# Fitting a minibinder to an ABC transporter's surface

The surface this binder covers is a strip of exposed hydrophobic side chains, rich in phenylalanine and bordered by arginines and acidic residues. It belongs to an ABC-type quaternary amine transporter from Chloroflexota, and the sequence here may be a single domain.

Target: MSRRQAISPGLHLKGVTKQFAIGGASVQAVNYASLTVDQGEFIALLGPSGCGKTTTLRLIAGFERVDAGAIEIDGALVASSSIHLQPERRRVGMVFQEYALFPHVSVLANIEFGLRGMKAGDKSARTGEILELTGLAGLERRMPHELSGGQQQRVALARALAPNPALILLDEPFSNLDAGLRARVRAEVGEILHAAKTTAIFVTHDQEEALSLVDRVAVMLNGNVKQVASPQELYTNPATRSVAEFIGDANFLPGVGKGDTIECELGVLAARKQIRGPVDILLRPENIELVAAQPGLPAARVRHSLFFGHDQLITVQLPTGTFLSARVGPSDAYVSDLPLQVEVRSPVVAYPRKN

Starting 90-residue minibinder: MEEAREEMLRLIDEKLGLDPAEMKIAENNADMLLDVGDEYDPDDLVLAVQLRIYQSFYLFGGKKMPTLEELKRWTKVVLEVYYEVIEKYR

This is the structural model for those sequences.
Amino acid sequence: MSRRQAISPGLHLKGVTKQFAIGGASVQAVNYASLTVDQGEFIALLGPSGCGKTTTLRLIAGFERVDAGAIEIDGALVASSSIHLQPERRRVGMVFQEYALFPHVSVLANIEFGLRGMKAGDKSARTGEILELTGLAGLERRMPHELSGGQQQRVALARALAPNPALILLDEPFSNLDAGLRARVRAEVGEILHAAKTTAIFVTHDQEEALSLVDRVAVMLNGNVKQVASPQELYTNPATRSVAEFIGDANFLPGVGKGDTIECELGVLAARKQIRGPVDILLRPENIELVAAQPGLPAARVRHSLFFGHDQLITVQLPTGTFLSARVGPSDAYVSDLPLQVEVRSPVVAYPRKN
Amino acid sequence: MEEAREEMLRLIDEKLGLDPAEMKIAENNADMLLDVGDEYDPDDLVLAVQLRIYQSFYLFGGKKMPTLEELKRWTKVVLEVYYEVIEKYR
Repeated sequence: MSRRQAISPGLHLKGVTKQFAIGGASVQAVNYASLTVDQGEFIALLGPSGCGKTTTLRLIAGFERVDAGAIEIDGALVASSSIHLQPERRRVGMVFQEYALFPHVSVLANIEFGLRGMKAGDKSARTGEILELTGLAGLERRMPHELSGGQQQRVALARALAPNPALILLDEPFSNLDAGLRARVRAEVGEILHAAKTTAIFVTHDQEEALSLVDRVAVMLNGNVKQVASPQELYTNPATRSVAEFIGDANFLPGVGKGDTIECELGVLAARKQIRGPVDILLRPENIELVAAQPGLPAARVRHSLFFGHDQLITVQLPTGTFLSARVGPSDAYVSDLPLQVEVRSPVVAYPRKN
Repeated sequence: MEEAREEMLRLIDEKLGLDPAEMKIAENNADMLLDVGDEYDPDDLVLAVQLRIYQSFYLFGGKKMPTLEELKRWTKVVLEVYYEVIEKYR
């Protein structure tokens, strides 16, 4: 039997809106953004540059006032048309791309900042817990300039976690790390946040980070949260064409929806959801199969190929002129103008075609 | 308190010469100090102001941190203005 008592979300955005005046015109930086994050959940906010991620961060943390909507953190209202709590009153910890450590005090002093007003024994106990959780034991007396970038990141995370915040916001925390360290540091931060059971939002433009690190991803486009789903659901069942185009590689094949089926150049495909009328069918490159051409049937033709080692990306042109890209294994050669038949796995996702 | 906020912003601008992004940084620091500044002892307040300066430079200044010299100058000015203004408006 599941949990029977209502639990407040760790974070709740209710139709949050923020506008700015730029050159006399109004720009909707955040446009009716809604999002619910469960307590203890680690979620990614993913979107392209300029989509509203930074403004959303400012609004949640309290550095900007909402123009409309409401924000609740751990069940407490922190922002609305009539309420605006300062960041210091929101119980939000922040980890920046540039870490923002106090450069003139030790690692220990940086971590203990948020523990002011605690009795000395309690402060020492909490600090010890945090040092062990973040792997900083033995570095307490170091100054920030004596640390690697990865160690500085751990100190920033330790400082943010020390006061037991309701929410941690991380803004592109791995972008300053070299490629050789990035994967390991990501895994370590994920383990720390999971062990701490603190609600956390990881803001990024890097799809690999978002899809591989968290249980759910919130996709933000044009100031709005378009979809919140697991990485697998987001990839296999994008809510809109815009989300499908943003996440991963996509082909779109014209077709006509007939309810449970879609008629297209490749034949009749099962529709994942009922749809009627003109559509664009989403085809992921890895779900396209290239098979031997059959005599007497119109064939697709290879137009070029790119070899990546473990796989290849093959561009084919269908008889109607439509181009599709297929991702196939490395073993077969695909020479220019090679005739092929194209097969796709049903069922497919499709979107109404905007004419 | 609106008068105190406006006086702080005027004095900070007078001492630092603020562009629009820096005005946002000053606003964020003034709002924090007027709300919670009396809840800190003096040494902890210096650190709180420095943290808010880092955060607001990052968030409003193109994700760039202040230099150490900028941090020292801003911290000094913001705190001096705060103490001058709260004495005037007690």

The binder's third helix lies across target F63, F96, F102 and F113. Its second helix faces target E64, E88 and R89, while a loop reaches target D171 and E172.

Nothing here is measured in a lab: structures are predicted, and each effect is judged from the modelled interface. Every variant is built on the baseline, the best design so far, and compared with it.

## 1. Positions 32 and 40

What happens when the binder takes M to A at position 32 and Y to R at position 40, which rest against target E88 and R116 respectively?

The variant underperforms badly in silico, leaving the starting design as the baseline. No reliable pose emerges to explain why, though placing arginine beside target R116 could cause repulsion.

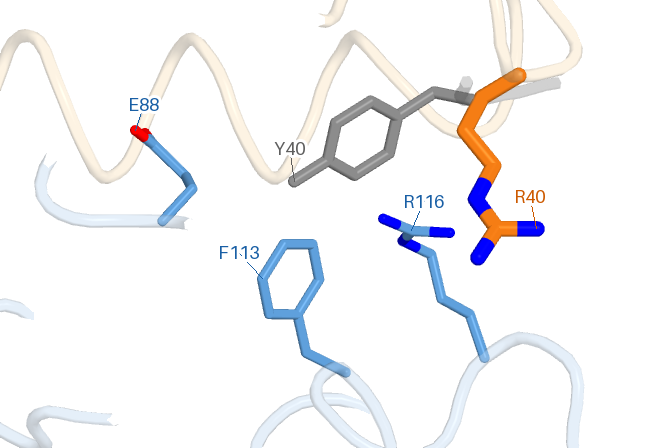
Y to R at position 40, overlaid on the earlier pose, with the old side chain gray, the new one orange and target E88, F113 and R116 blue. These views use one predicted model apiece and draw its polar contacts as dashes; a bond that most other predictions lack is treated as absent in the text.

## 2. Positions 52 and 54

Binder R52 touches target F63 and P87 and pairs with E88, while binder Y54 meets target A100 and P103. What comes of R to K at position 52 and Y to M at position 54?

This pair outperforms the start and becomes the baseline. Lysine keeps the F63 contact and the salt bridge, while methionine settles against target A100, L101 and F102. Its flexible chain may fit that hydrophobic stretch better, although either substitution could be responsible.

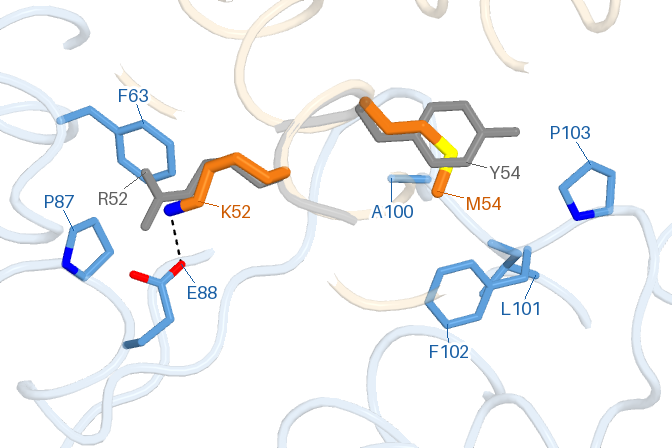
Y to M at position 54 and R to K at position 52, with target F63, E88, A100, L101 and F102.

## 3. Positions 47 and 59

Binder L47 lies on target F102 and F113, and binder L59 on target R58, F63 and F96. How do L to M at position 47 and L to F at position 59 fare?

They match the baseline and are not kept. Both retain their partners, and phenylalanine also reaches target M94, suggesting that these sites accept several hydrophobic shapes.

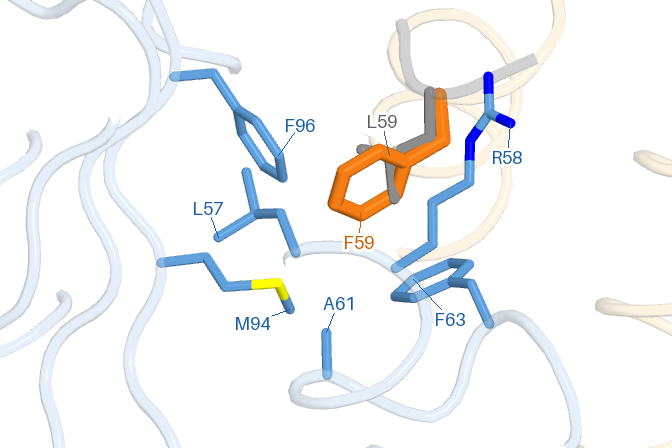
L to F at position 59, among target R58, F63, M94 and F96.

## 4. Positions 31 and 59

What about D to E at position 31, which grazes target Q86, with L to M at position 59, against target R58, F63 and F96?

Computed performance is level, so the baseline stays. Binder E31 remains peripheral, while methionine meets target L57, F63 and F96. The hydrogen bond to target R58 survives, as expected for one made by the binder's backbone.

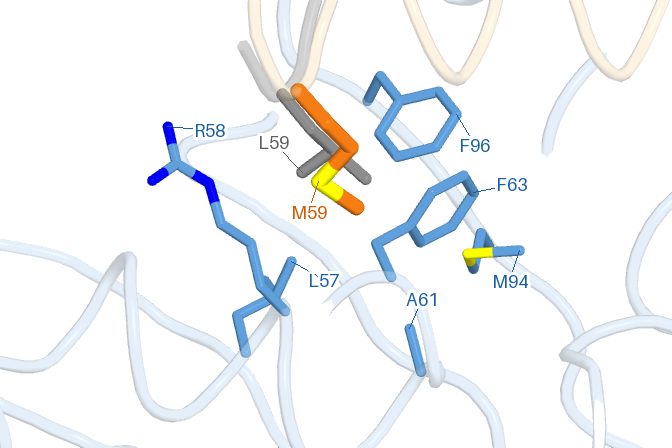
L to M at position 59, beside target L57, R58, F63 and F96.

## 5. Positions 58 and 65

Binder Y58 lies along target F96, Q97 and E98, hydrogen bonding to D171 and the Q97 backbone. Binder M65 covers target E98 and A100. What follows from Y to F at position 58 and M to K at position 65?

The variant underperforms. Without the hydroxyl, the hydrogen bonds vanish, and lysine only skims E98. Lost polar anchoring, lost loop packing or both may account for the drop.

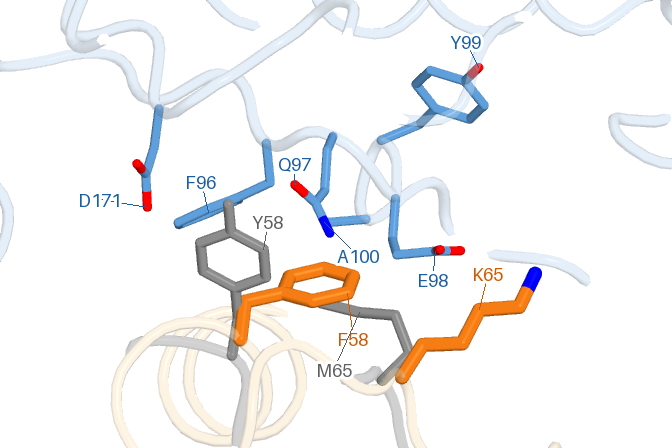
Y to F at position 58 and M to K at position 65, with target F96, Q97, E98, A100 and D171.

## 6. Positions 44 and 63

Binder D44 forms a salt bridge with target R116, as binder K63 does with target D171. Do D to E at position 44 and K to R at position 63 change anything?

The result is a tie, and the baseline holds. Glutamate touches R116 without the bridge. Arginine keeps the D171 pairing and hydrogen bonds to target T54, so either positive residue seems workable.

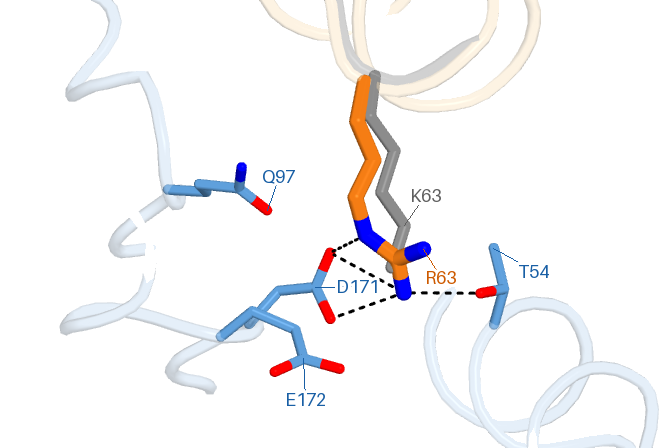
K to R at position 63, near target T54, D171 and E172.

## 7. Positions 31 and 51

Binder D31 brushes target Q86, and binder L51 sits against target F102 and F113. How does the design respond to D to K at position 31 and L to A at position 51?

It underperforms in silico. Alanine still touches the rings but offers less hydrophobic surface. Meanwhile, lysine contacts Q86, and binder D35 leaves Q86 and approaches the like-charged target E88. Either change could be costly.

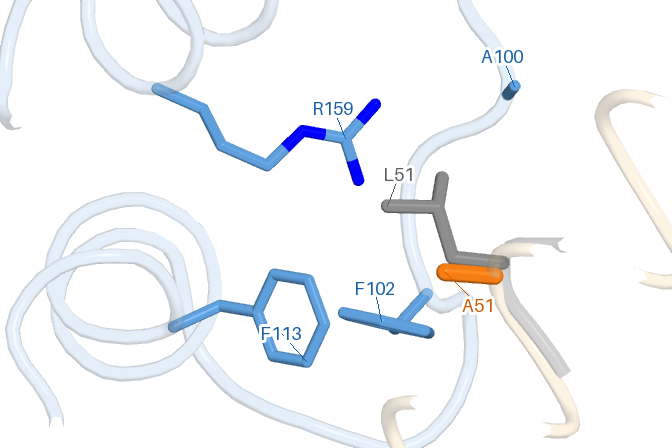
L to A at position 51, facing target F102 and F113.

## 8. Positions 35 and 60

Binder D35 touches target Q86 and pairs with R89, while binder F60 covers target R58, F63 and E64. Where do D to V at position 35 and F to Q at position 60 lead?

Performance hardly moves, and neither is retained. Valine loses the salt bridge, and glutamine trades ring packing for a hydrogen bond to the target F63 backbone, which may offset some of the loss.

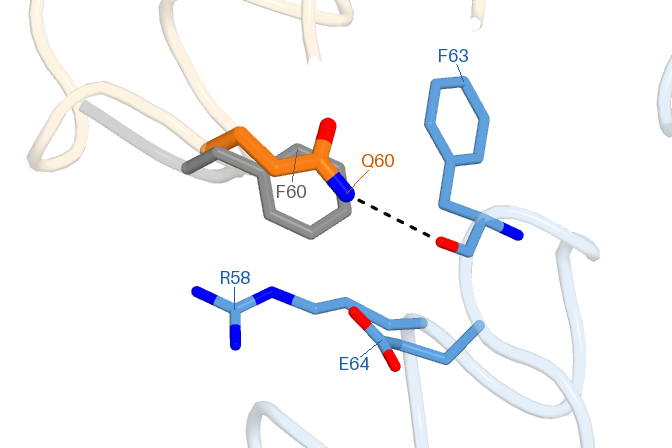
F to Q at position 60, with target R58, F63 and E64.

## 9. Positions 35 and 54

Binder D35 again starts beside target Q86 and R89, with binder M54 spanning target A100, L101 and F102. What do D to L at position 35 and M to V at position 54 do?

Together they underperform by a wide margin. Leucine keeps only Q86, and valine only A100. Since variant 8 tolerates losing D35's salt bridge, valine's shorter reach is the likelier cause, though it is not tested alone.

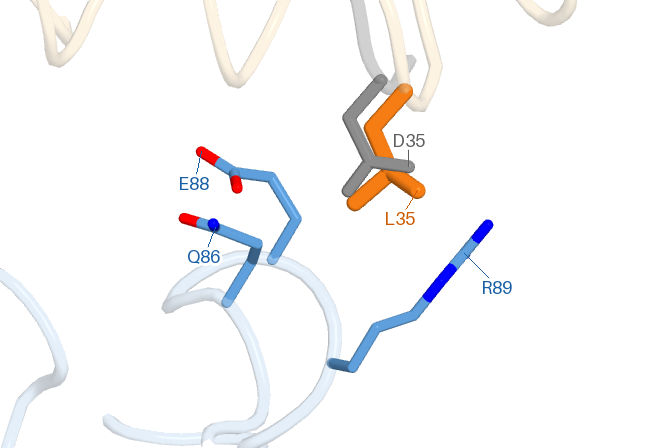
D to L at position 35, near target Q86, E88 and R89.

## 10. Positions 39 and 63

Binder E39 pairs with target R89, and binder K63 with target D171. What is the effect of E to G at position 39 and K to I at position 63?

This variant underperforms the baseline. Neither new residue holds a lasting contact with the target. The missing salt bridges are a plausible cause, and glycine may also loosen the second helix.

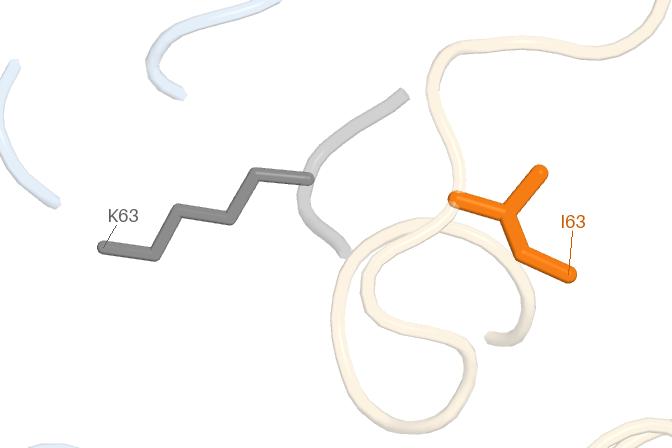
K to I at position 63, with the old binder overlaid on the new pose.

## 11. Positions 52 and 68

Binder K52 meets target F63 and E88, while binder L68, in the fourth helix, grazes target P103. Do K to Q at position 52 and L to V at position 68 matter?

The model rates them on a par with the baseline, which stays. Valine remains marginal, and glutamine keeps F63 but gives up the E88 salt bridge, suggesting that this pairing is dispensable.

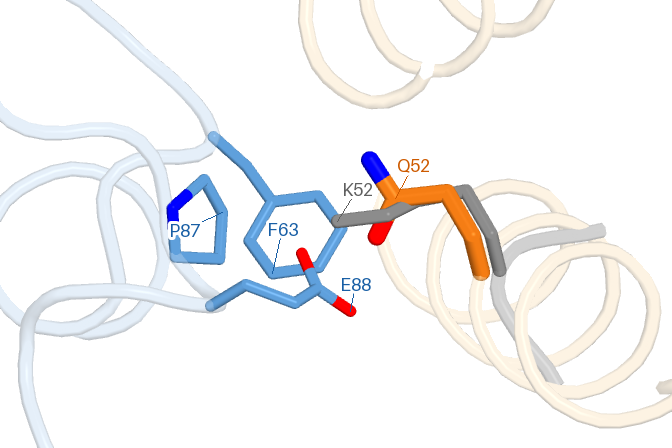
K to Q at position 52, beside target F63, P87 and E88.

## 12. Positions 44 and 65

With binder D44 paired to target R116 and binder M65 on target E98 and A100, how do D to K at position 44 and M to L at position 65 compare?

They come out even and are left behind. Lysine abandons R116 and just brushes target F113, so that bridge also appears optional. Leucine preserves methionine's contacts, consistent with a site suited to hydrophobic chains.

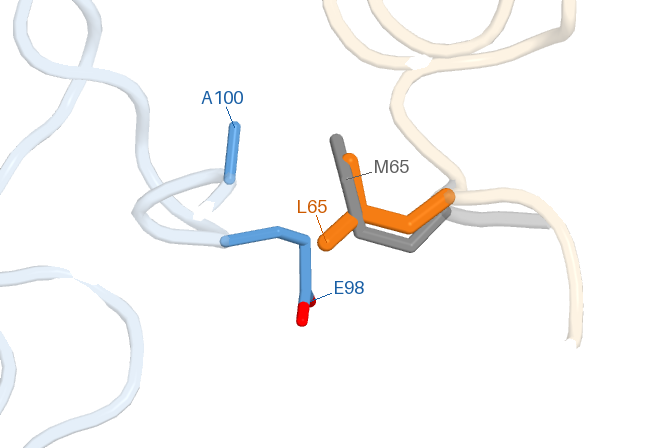
M to L at position 65, against target E98 and A100.

## 13. Positions 23 and 29

Neither M23 nor N29, in the binder's second helix, consistently touches the target. What results from M to R at position 23 and N to H at position 29?

The variant outperforms in silico and takes over as the baseline. The new residues make no stable contact either, but binder N28 gains a hydrogen bond to the target F63 backbone, and binder L59 reaches target M94. Direct contacts don't explain the gain, which might reflect a shift in how the helix sits.

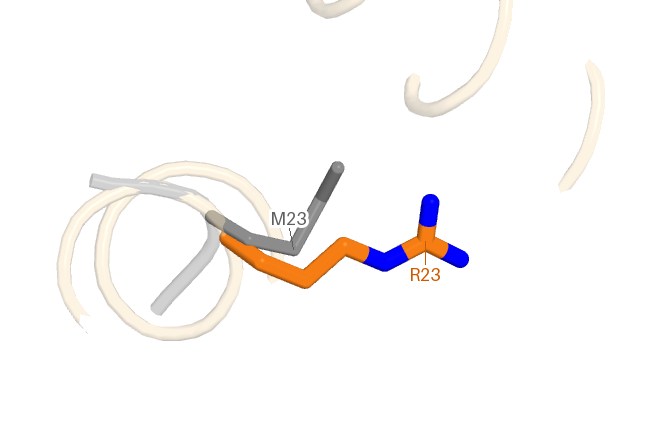
M to R at position 23, with no target residue near enough to show.

## 14. Positions 36 and 59

Binder V36 leans on target R89, and binder L59 on target R58, F63, M94 and F96. What happens with V to A at position 36 and L to F at position 59?

The combination underperforms. Phenylalanine keeps leucine's partners, but alanine scarcely reaches R89, and binder N28 loses its hydrogen bond, even as contacts form elsewhere. Variant 3 tolerates this phenylalanine, which points toward alanine, although the backgrounds differ.

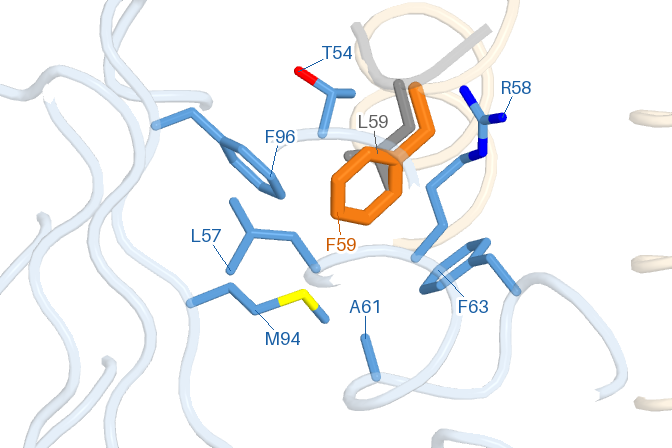
L to F at position 59, surrounded by target R58, F63, M94 and F96.

## 15. Positions 55 and 60

Binder Q55 rests on target F63 and F96, and binder F60 on target R58, F63 and E64. How do Q to M at position 55 and F to W at position 60 perform?

In silico, they underperform. Methionine keeps the same neighbours, while tryptophan loses target F63. The bulkier ring may fit poorly, though a cost from methionine cannot be excluded.

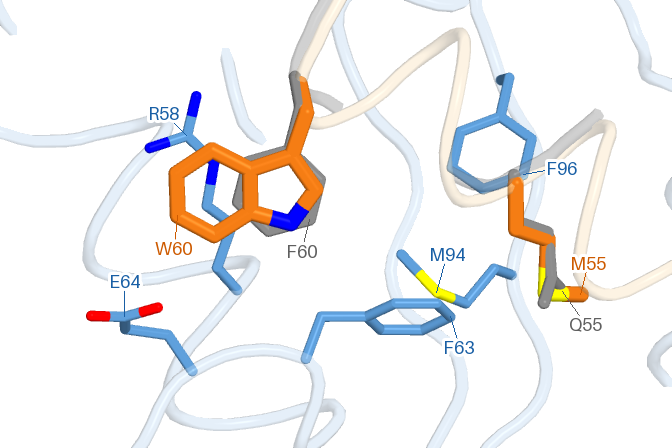
F to W at position 60 and Q to M at position 55, with target R58, F63, E64 and F96.

## 16. Positions 51 and 63

Binder L51 contacts target F102 and F113, while binder K63 pairs with target D171 and E172. What comes of L to W at position 51 and K to L at position 63?

The variant underperforms, leaving the baseline in place. Tryptophan extends to target F96, A100 and R159, but leucine cannot form the salt bridges. Their loss may outweigh the added packing, or tryptophan may crowd the site.

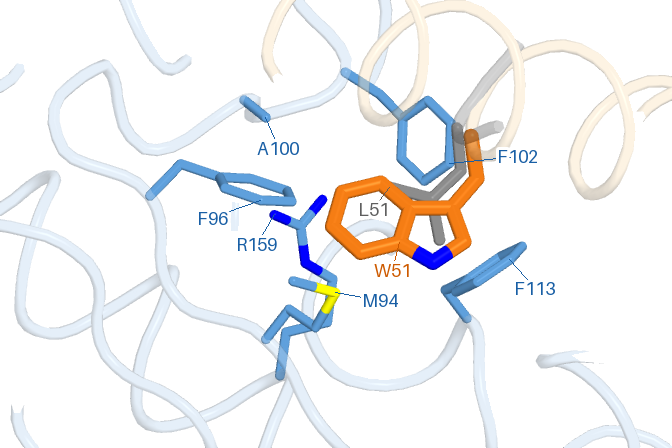
L to W at position 51, among target F96, A100, F102, F113 and R159.

## What this target wants

The best design is variant 13, which far outperforms the start in silico and has a confidently predicted interface. It carries M to R at position 23, N to H at position 29, R to K at position 52 and Y to M at position 54.

Final sequence: MEEAREEMLRLIDEKLGLDPAERKIAENHADMLLDVGDEYDPDDLVLAVQLKIMQSFYLFGGKKMPTLEELKRWTKVVLEVYYEVIEKYR

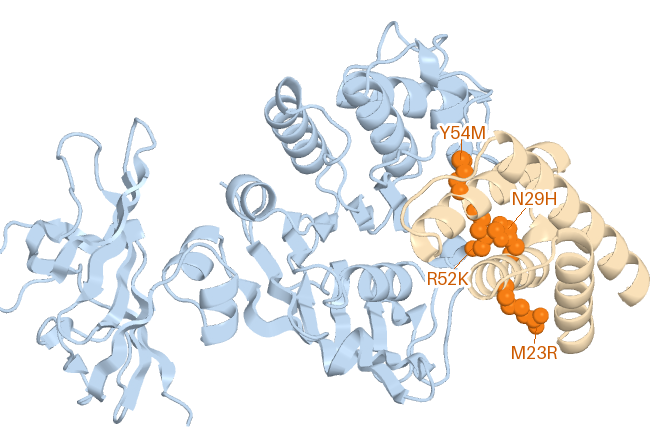
The final complex, with the target pale blue, the binder pale orange and side chains that differ from the start as orange spheres.

Because substitutions come in pairs, lessons about single positions are inferences. The predictions favor a hydrophobic face on the binder's third helix: leucine or methionine at 47 and 59, leucine at 51 and methionine at 54. Around it, they favor binder Y58 with its hydroxyl toward target D171, a positive residue at binder position 63 for the same acidic patch, and methionine or leucine at 65. On the second helix, they support keeping binder V36 and E39 against target R89, along with the binder's R23 and H29 pair. Salt bridges from binder positions 35, 44 and 52 look more negotiable.

On the binder, the predictions argue against shrinking positions 36, 51 or 54 to alanine or valine as tried here, removing the charge at 63, or placing positive charge at 40 or 65. Tryptophan at 51 or 60 also appears only in variants that underperform, so the predictions favor moderate side chains that reach the target's phenylalanines without crowding them.